Tuning a minibinder against a fungal lipid transfer protein

The target, a phosphatidylglycerol/phosphatidylinositol transfer protein from leotiomyceta: MKLLSTTAAVLLLAAPLSASARSLDFFDFNQQSPISTADKAFPVAGDNPLTYCSDPSNNILQIDSVDLSPNPPQPGQTLTIVAKGTFREKVDEGSKVLLQVKYGLIRLINQEADLCEQIENVDLHCPLEKGKMTFTKDVELPKEIPPGKYSVLADVYTEDKRKITCLEANDIVFNR

The starting binder, a helical design of 73 residues: QLSKEEMLEEKEEMFDEFAEKIEEKYGPDNEEGIELFIYFFFDYIAFRRNFDKDDDIEERFEEFRETQDYYFN

Here is the predicted structure of the unmutated complex.
Amino acid sequence: MKLLSTTAAVLLLAAPLSASARSLDFFDFNQQSPISTADKAFPVAGDNPLTYCSDPSNNILQIDSVDLSPNPPQPGQTLTIVAKGTFREKVDEGSKVLLQVKYGLIRLINQEADLCEQIENVDLHCPLEKGKMTFTKDVELPKEIPPGKYSVLADVYTEDKRKITCLEANDIVFNR
Amino acid sequence: QLSKEEMLEEKEEMFDEFAEKIEEKYGPDNEEGIELFIYFFFDYIAFRRNFDKDDDIEERFEEFRETQDYYFN
């Protein structure tokens, strides 16, 4: 099915998927652990549904903005992604991305992939040089994407496990 | 006899309920439940792709319903 492979390729560079922060990100058994405490949220600047997985201040990739059009993304429509950021150091072969996609609470995808291979899908090549970068890409979303609530996480790190970035999109709802 | 549009609506309702049934029966991280959900996830995609074609939608609809009944009823 081409749908899942196309979606996976887009997720690395500005995937527009969501999940509500449910009890899974809190291992304590606090019954009312509302994850909506505002001081724990790390939004990504721009018109997008992305948040950082944790404090991004030390990330190798410092994102200035990500803008999606449309936002939220729509099945059967072209999604235009404009992202701007700064690499604080060169990113080279050996870097990895852990990609997770959920439907509701069910994991559809949970795999580690080679970053340099994955970015070829959006016409980027390693090494990703230190300095500023602007990325623009049009992606066609299949119309057959099943309706429901999706969550995406992309955790990107170097071979020696230093964090390049970690982005998540929770609570992306595709309607019928 | 359901119309084509009514079959689509019912297919979508069954799919919506299906994720809940998987989670209830297997839990969200159970490998067997995940494999079953992935099967129905792609079956929905295939149904929608063939819905726009001159294919026998009634047979596809009934096969989905029977499979779901087998696993959950």

The site on the target includes a largely hydrophobic stretch from Y103 to I109, a loop from P142 to P147, and nearby Y150 and R176, with L3, L4 and T7 on a helix. The binder faces it with its first two helices and the loop between them. All structures and binding changes here come from a computational model, not from experiments. Each candidate is built on the incumbent, the best design so far, and compared with it.

1. In the binder, E23 rests on target L105, I45 rests on target P146, and R49 forms a salt bridge with target E144. What does E23->R + I45->Y + R49->H do to affinity? Prediction: it lowers it. The model cannot place this candidate reliably. Losing the salt bridge may matter, but the three mutations cannot be separated.

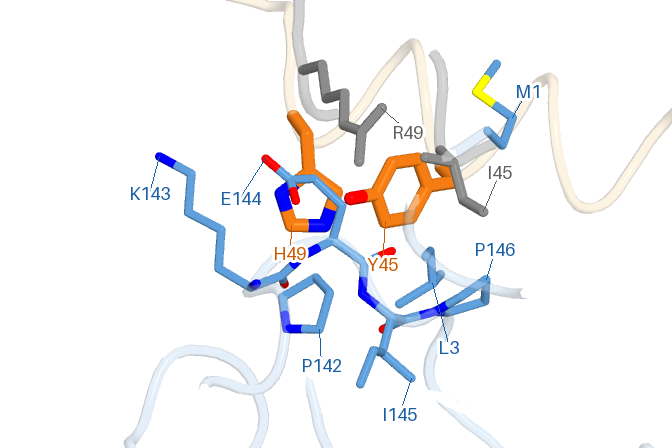
I45->Y and R49->H overlaid on the incumbent's pose near target P142 to P146, with old side chains gray, new ones orange and target residues blue. Each close-up shows one of several predicted models, with close polar atoms joined by dashes; the text follows the consensus of the predictions, so the two can differ.

2. Binder F37, on helix 2, lies against target Y103, I106 and L108. Does F37->L help or harm binding? Prediction: neither, really. Leucine reaches the same three residues, so this hydrophobic patch seems not to require a ring. The starting design stays.

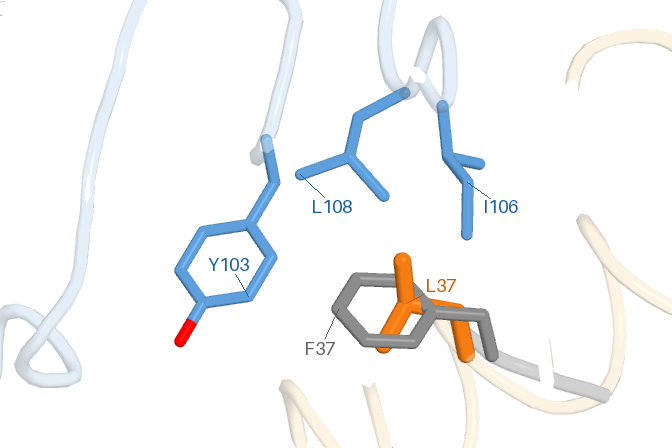
F37->L beside target Y103, I106 and L108.

3. Binder E23, late in helix 1, touches target L105. Is E23->Y an improvement or a regression? Prediction: it performs on par, and is not kept. Tyrosine also leans on L105, suggesting that the contact does not depend on a charge.

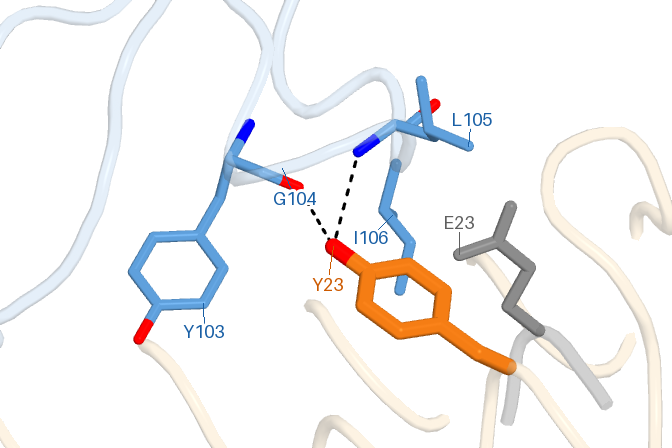
E23->Y beside target L105 and I106.

4. Binder F15 packs against target Y103 and P146, while I34 only grazes target I106 and R107. Which binds more tightly, F15->I + I34->A or the incumbent? Prediction: the candidate, which takes over. Both new side chains make little contact, but the binder shifts. Its D16 now hydrogen-bonds to target Y103, F41 reaches that same ring, and E12 meets target P147. Trimming bulk may let the helices settle better, though neither mutation can claim the credit alone.

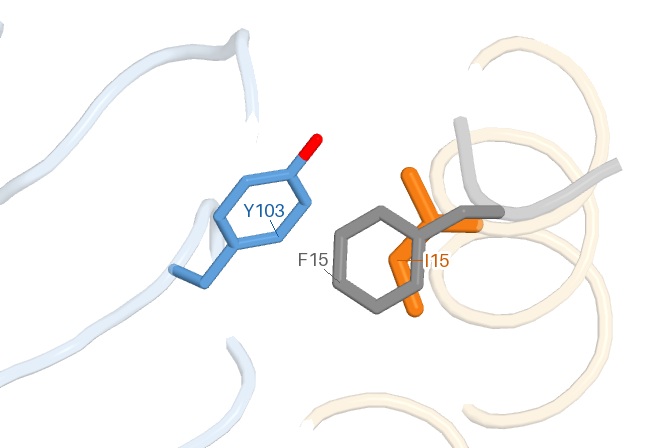
F15->I near target Y103, with the old binder overlaid on the new pose.

5. Binder E12 touches target P147 and pairs with R176. Binder F42 now lies on target L12 and L13, and I45 on target P16 and P146. Should E12->R + F42->I + I45->P help the binder engage? Prediction: no, it should hinder engagement. No dependable pose emerges. Arginine facing arginine and a proline inside helix 2 are both plausible culprits.

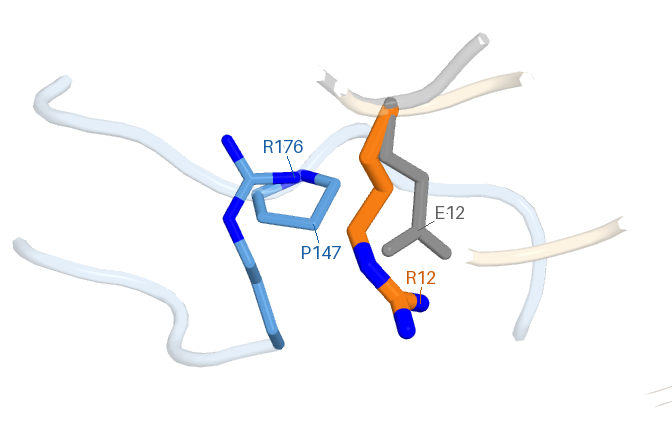
E12->R overlaid on the incumbent's pose near target P147 and R176.

6. Binder I15 skims target Y103, while R48 hydrogen-bonds to the backbone of target K143 and rests on E144. Is I15->L + R48->Q enhancing, neutral or detrimental for affinity? Prediction: detrimental. The binding mode becomes uncertain. Glutamine is shorter and uncharged and may miss the target loop, but the leucine could also be responsible.

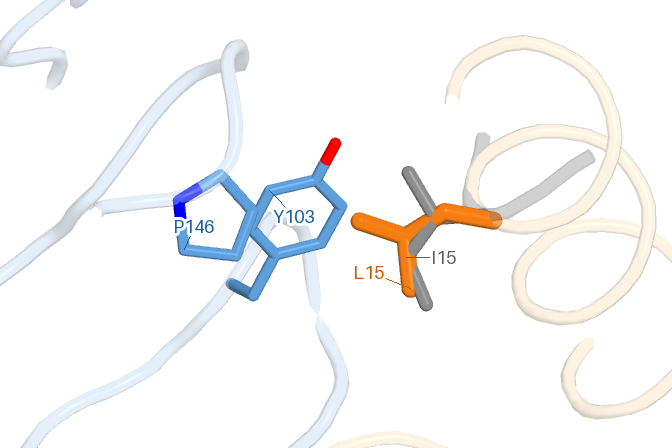
I15->L overlaid on the incumbent's pose near target Y103 and P146.

7. Binder Y44, on helix 2, sits against target P146. What does Y44->E do to affinity? Prediction: it lowers it sharply, leaving no trustworthy pose. Aromatic rings pack well on proline. Glutamate probably gives up that fit while bringing a negative charge near target E144.

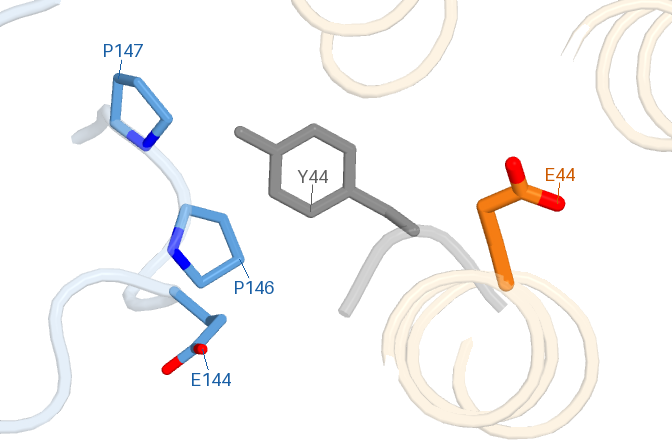
Y44->E overlaid on the incumbent's pose near target E144, P146 and P147.

8. Binder E12 touches target P147 and forms a salt bridge with R176. Does E12->D help or harm binding? Prediction: it harms it badly, and the model finds no convincing placement. Aspartate keeps the charge but is one carbon shorter, which may be too short in this incumbent's particular pose.

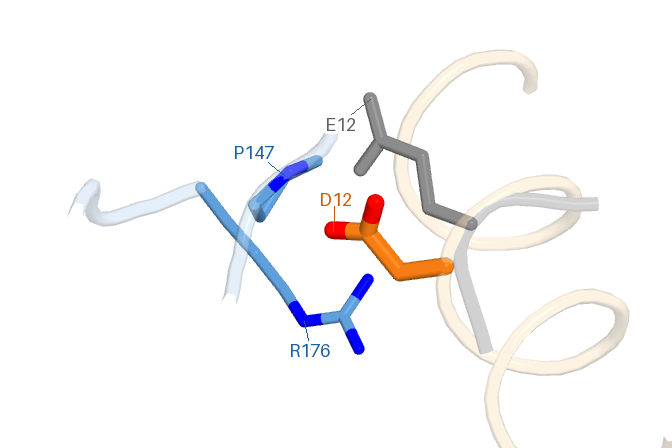
E12->D overlaid on the incumbent's pose near target P147 and R176.

9. Binder E13 brushes target R176, E23 rests on target L105, and R48 holds the target loop at K143 and E144. Is E13->D + E23->R + R48->K an improvement or a regression in binding? Prediction: a large regression, with no reliable pose. Two of the swaps preserve charge, so either side-chain shape matters or the charge reversal at 23 is costly.

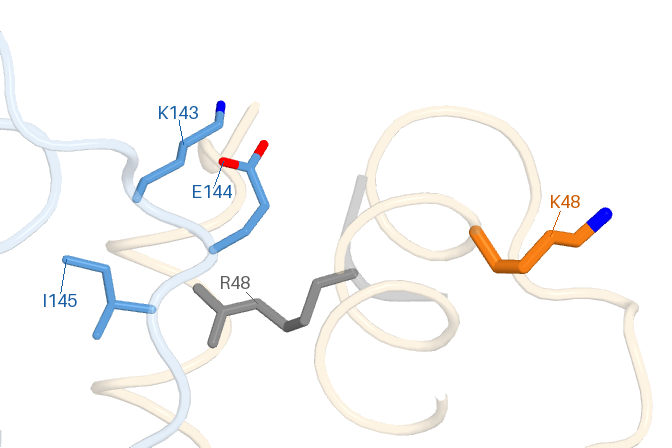
R48->K overlaid on the incumbent's pose near target K143, E144 and I145.

10. Binder F37 covers target Y103, I106 and L108, and R49 pairs with target E144. Which binds more tightly, F37->I + R49->K or the incumbent? Prediction: the incumbent, by far. The candidate's position is unresolved. Isoleucine branches close to the backbone and may fit the patch poorly, or lysine may be a poor substitute for arginine's broad charged head.

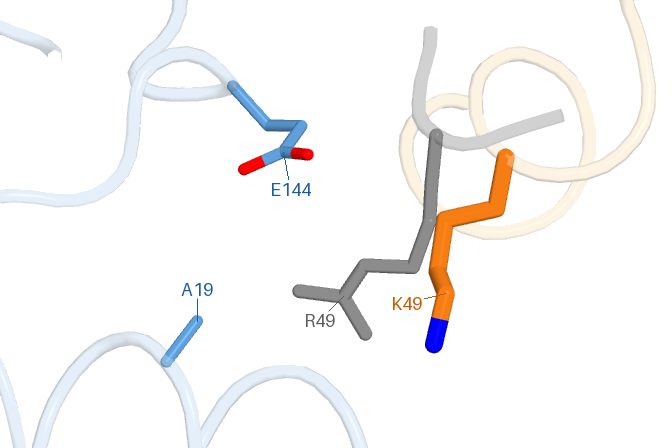
R49->K overlaid on the incumbent's pose near target A19 and E144.

11. Binder R49 both packs against target E144 and balances its charge. Should R49->Y help the binder engage? Prediction: no, it should hinder engagement severely. The model cannot settle on a pose. As a lone mutation, this points to the arginine and probably its salt bridge, consistent with the losses in candidates carrying histidine or lysine here.

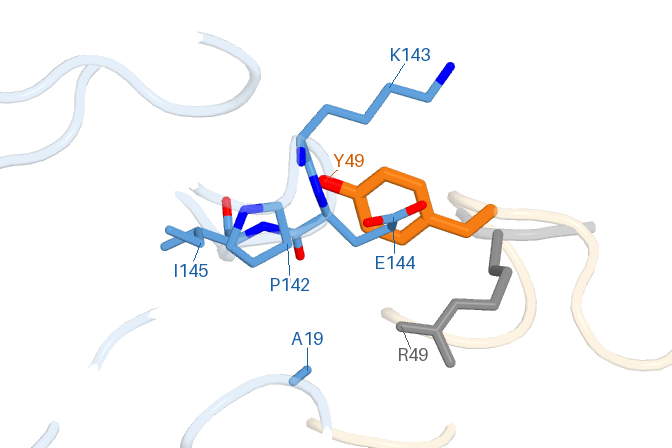
R49->Y overlaid on the incumbent's pose near target P142 to I145.

12. Binder I22 packs against target I106, and A34 lightly touches target I106 and R107. Is I22->L + A34->Q enhancing, neutral or detrimental for affinity? Prediction: strongly detrimental, with no credible pose. Glutamine may crowd the target strand, or leucine may meet I106 less snugly.

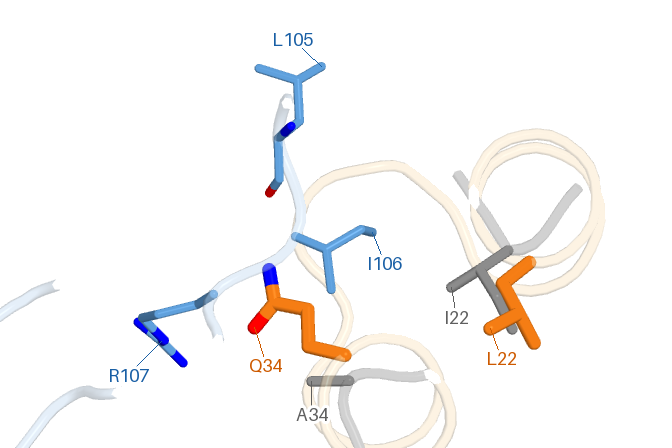
I22->L and A34->Q overlaid on the incumbent's pose near target L105, I106 and R107.

13. Binder F41 sits centrally, against target Y103, L108, P146 and Y150. What does F41->M do to affinity? Prediction: it raises it, giving a new incumbent. Methionine keeps all but Y103, and the binder shifts again. Its P28 gains a backbone-to-backbone hydrogen bond with target R107, its L8 reaches target R176, and its I45 meets target E144. A flexible hydrophobic chain probably allows a seating that the rigid ring prevented.

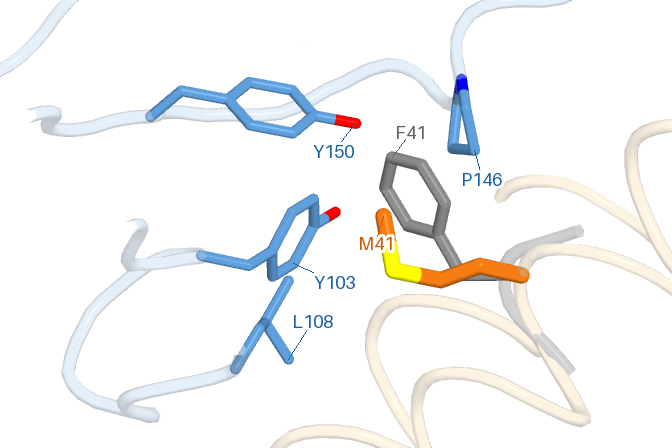
F41->M among target Y103, L108, P146 and Y150, with the old binder overlaid on the new pose.

14. Binder E12 now packs against target P147 and R176, still forming its salt bridge. Does E12->D help or harm binding in this setting? Prediction: it helps, and is carried forward. Aspartate keeps those contacts, and binder R48 comes close to target R176 despite their like charges. The same mutation fares badly in candidate 8, so the shift that comes with M41 probably changes which length fits.

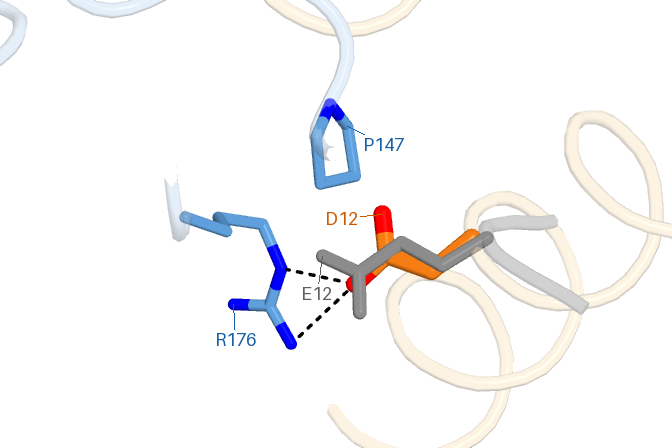
E12->D beside target P147 and R176.

15. Binder E9, on helix 1, only grazes target R176. Is E9->A an improvement or a regression in binding? Prediction: a large regression. Alanine still grazes R176, but binder R48 loses both its contact with that residue and its hydrogen bond to target K143. The acid may have been easing the repulsion between the two arginines.

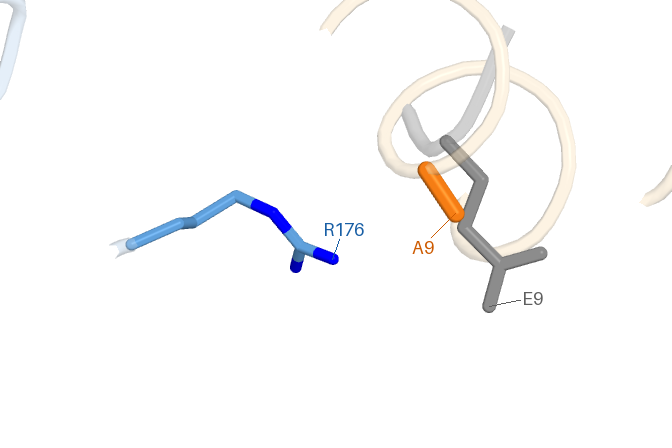
E9->A near target R176.

16. Binder F64, on helix 3, makes no consistent contact with the target. Which binds more tightly, F64->Y or the incumbent? Prediction: the incumbent, by a wide margin. Tyrosine stays out of the interface too, yet binder R48 again loses target K143 and R176. Direct contacts do not explain this, though the added hydroxyl might disturb the binder's own packing.

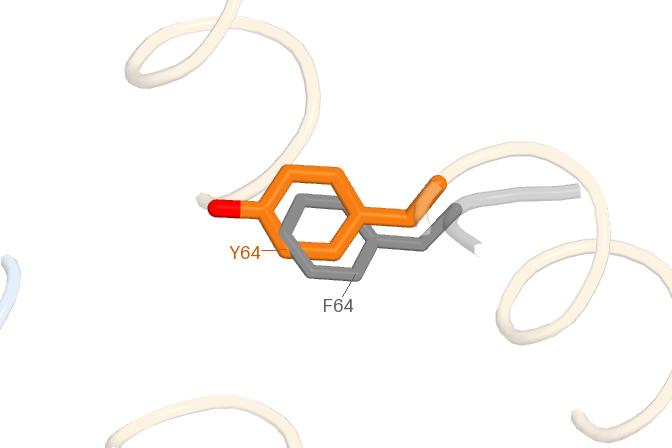
F64->Y, with no target residue close enough to draw.

17. Binder E23 touches target L105, and F37 lies on target Y103 and L108. Binder R48 holds target K143 and E144 while pressing close to R176. Should E23->Y + F37->L + R48->Y help the binder engage? Prediction: yes, it should, and all three are kept. Y23 spans target L105 and I106, L37 meets I106 and L108, and Y48 rests on E144. Binder M41 reaches target Y103, although D16 loses its hydrogen bond there and D12 its salt bridge. Broader hydrophobic contact and relief of the arginine repulsion may outweigh these losses. The first two mutations are neutral alone in the starting design, but that does not isolate Y48 in this one.

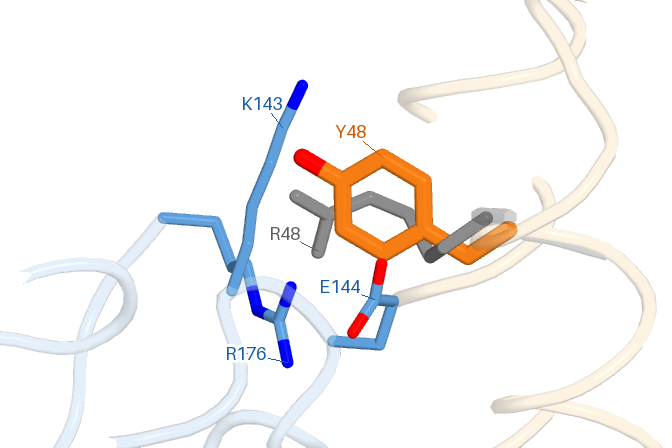
R48->Y near target K143, E144 and R176.

18. Binder D12 packs against target P147 and R176, while F51, on helix 2, has no lasting target contact. Is D12->E + F51->L enhancing, neutral or detrimental for affinity? Prediction: strongly detrimental. E12 keeps only P147, and binder I45 loses target E144, although I15, D16 and L37 gain contacts with target Y103. The longer acid may suit this pose less well, or the smaller leucine may loosen the binder's fold.

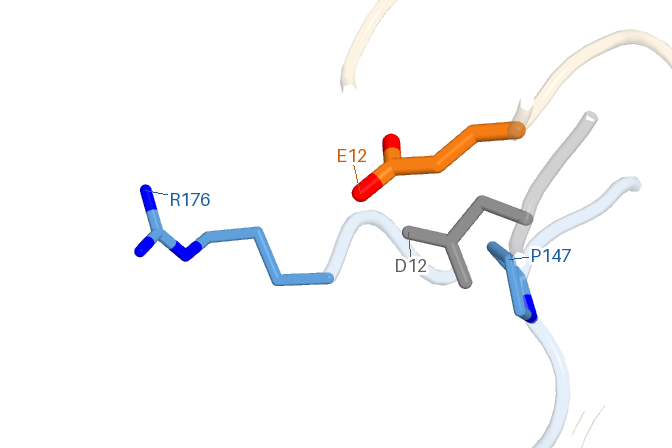
D12->E beside target P147 and R176.

The best design is candidate 17, carrying E12->D + F15->I + E23->Y + I34->A + F37->L + F41->M + R48->Y. Its interface is modelled with confidence, and it is predicted to bind far better than the start.

Final sequence: QLSKEEMLEEKDEMIDEFAEKIYEKYGPDNEEGAELLIYFMFDYIAFYRNFDKDDDIEERFEEFRETQDYYFN

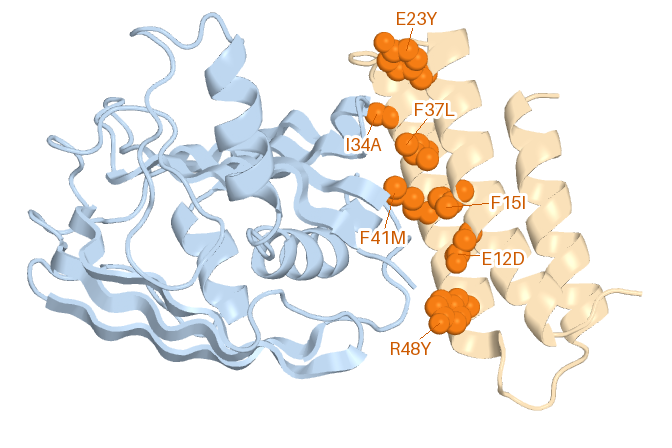
The final complex, with the target pale blue, the binder pale orange and side chains that differ from the start as orange spheres.

So what does this target want? The predictions favor a hydrophobic center that is not too bulky. Flexible methionine at binder position 41 spans target Y103, L108 and P146. Binder I22, Y23, L37 and a small A34 line the target's L105 to L108 stretch, with A19 against Y103, while P28 and D29 hold R107 through a backbone hydrogen bond and a salt bridge. Binder I38 and F42 cover target L4.

At the target's other loop, the predictions favor an aromatic at 44 against P146 and P147, supported by I15 and I45, and arginine at 49 to pair with E144, beside Y48. Near target R176 they favor acids at 9 and 12, with aspartate preferred at 12 once M41 is present.

They argue against an acid at 44, replacing R49, and assuming that residues away from the interface, such as F64, are free to change. Even a conservative swap needs judging in the design that will carry it.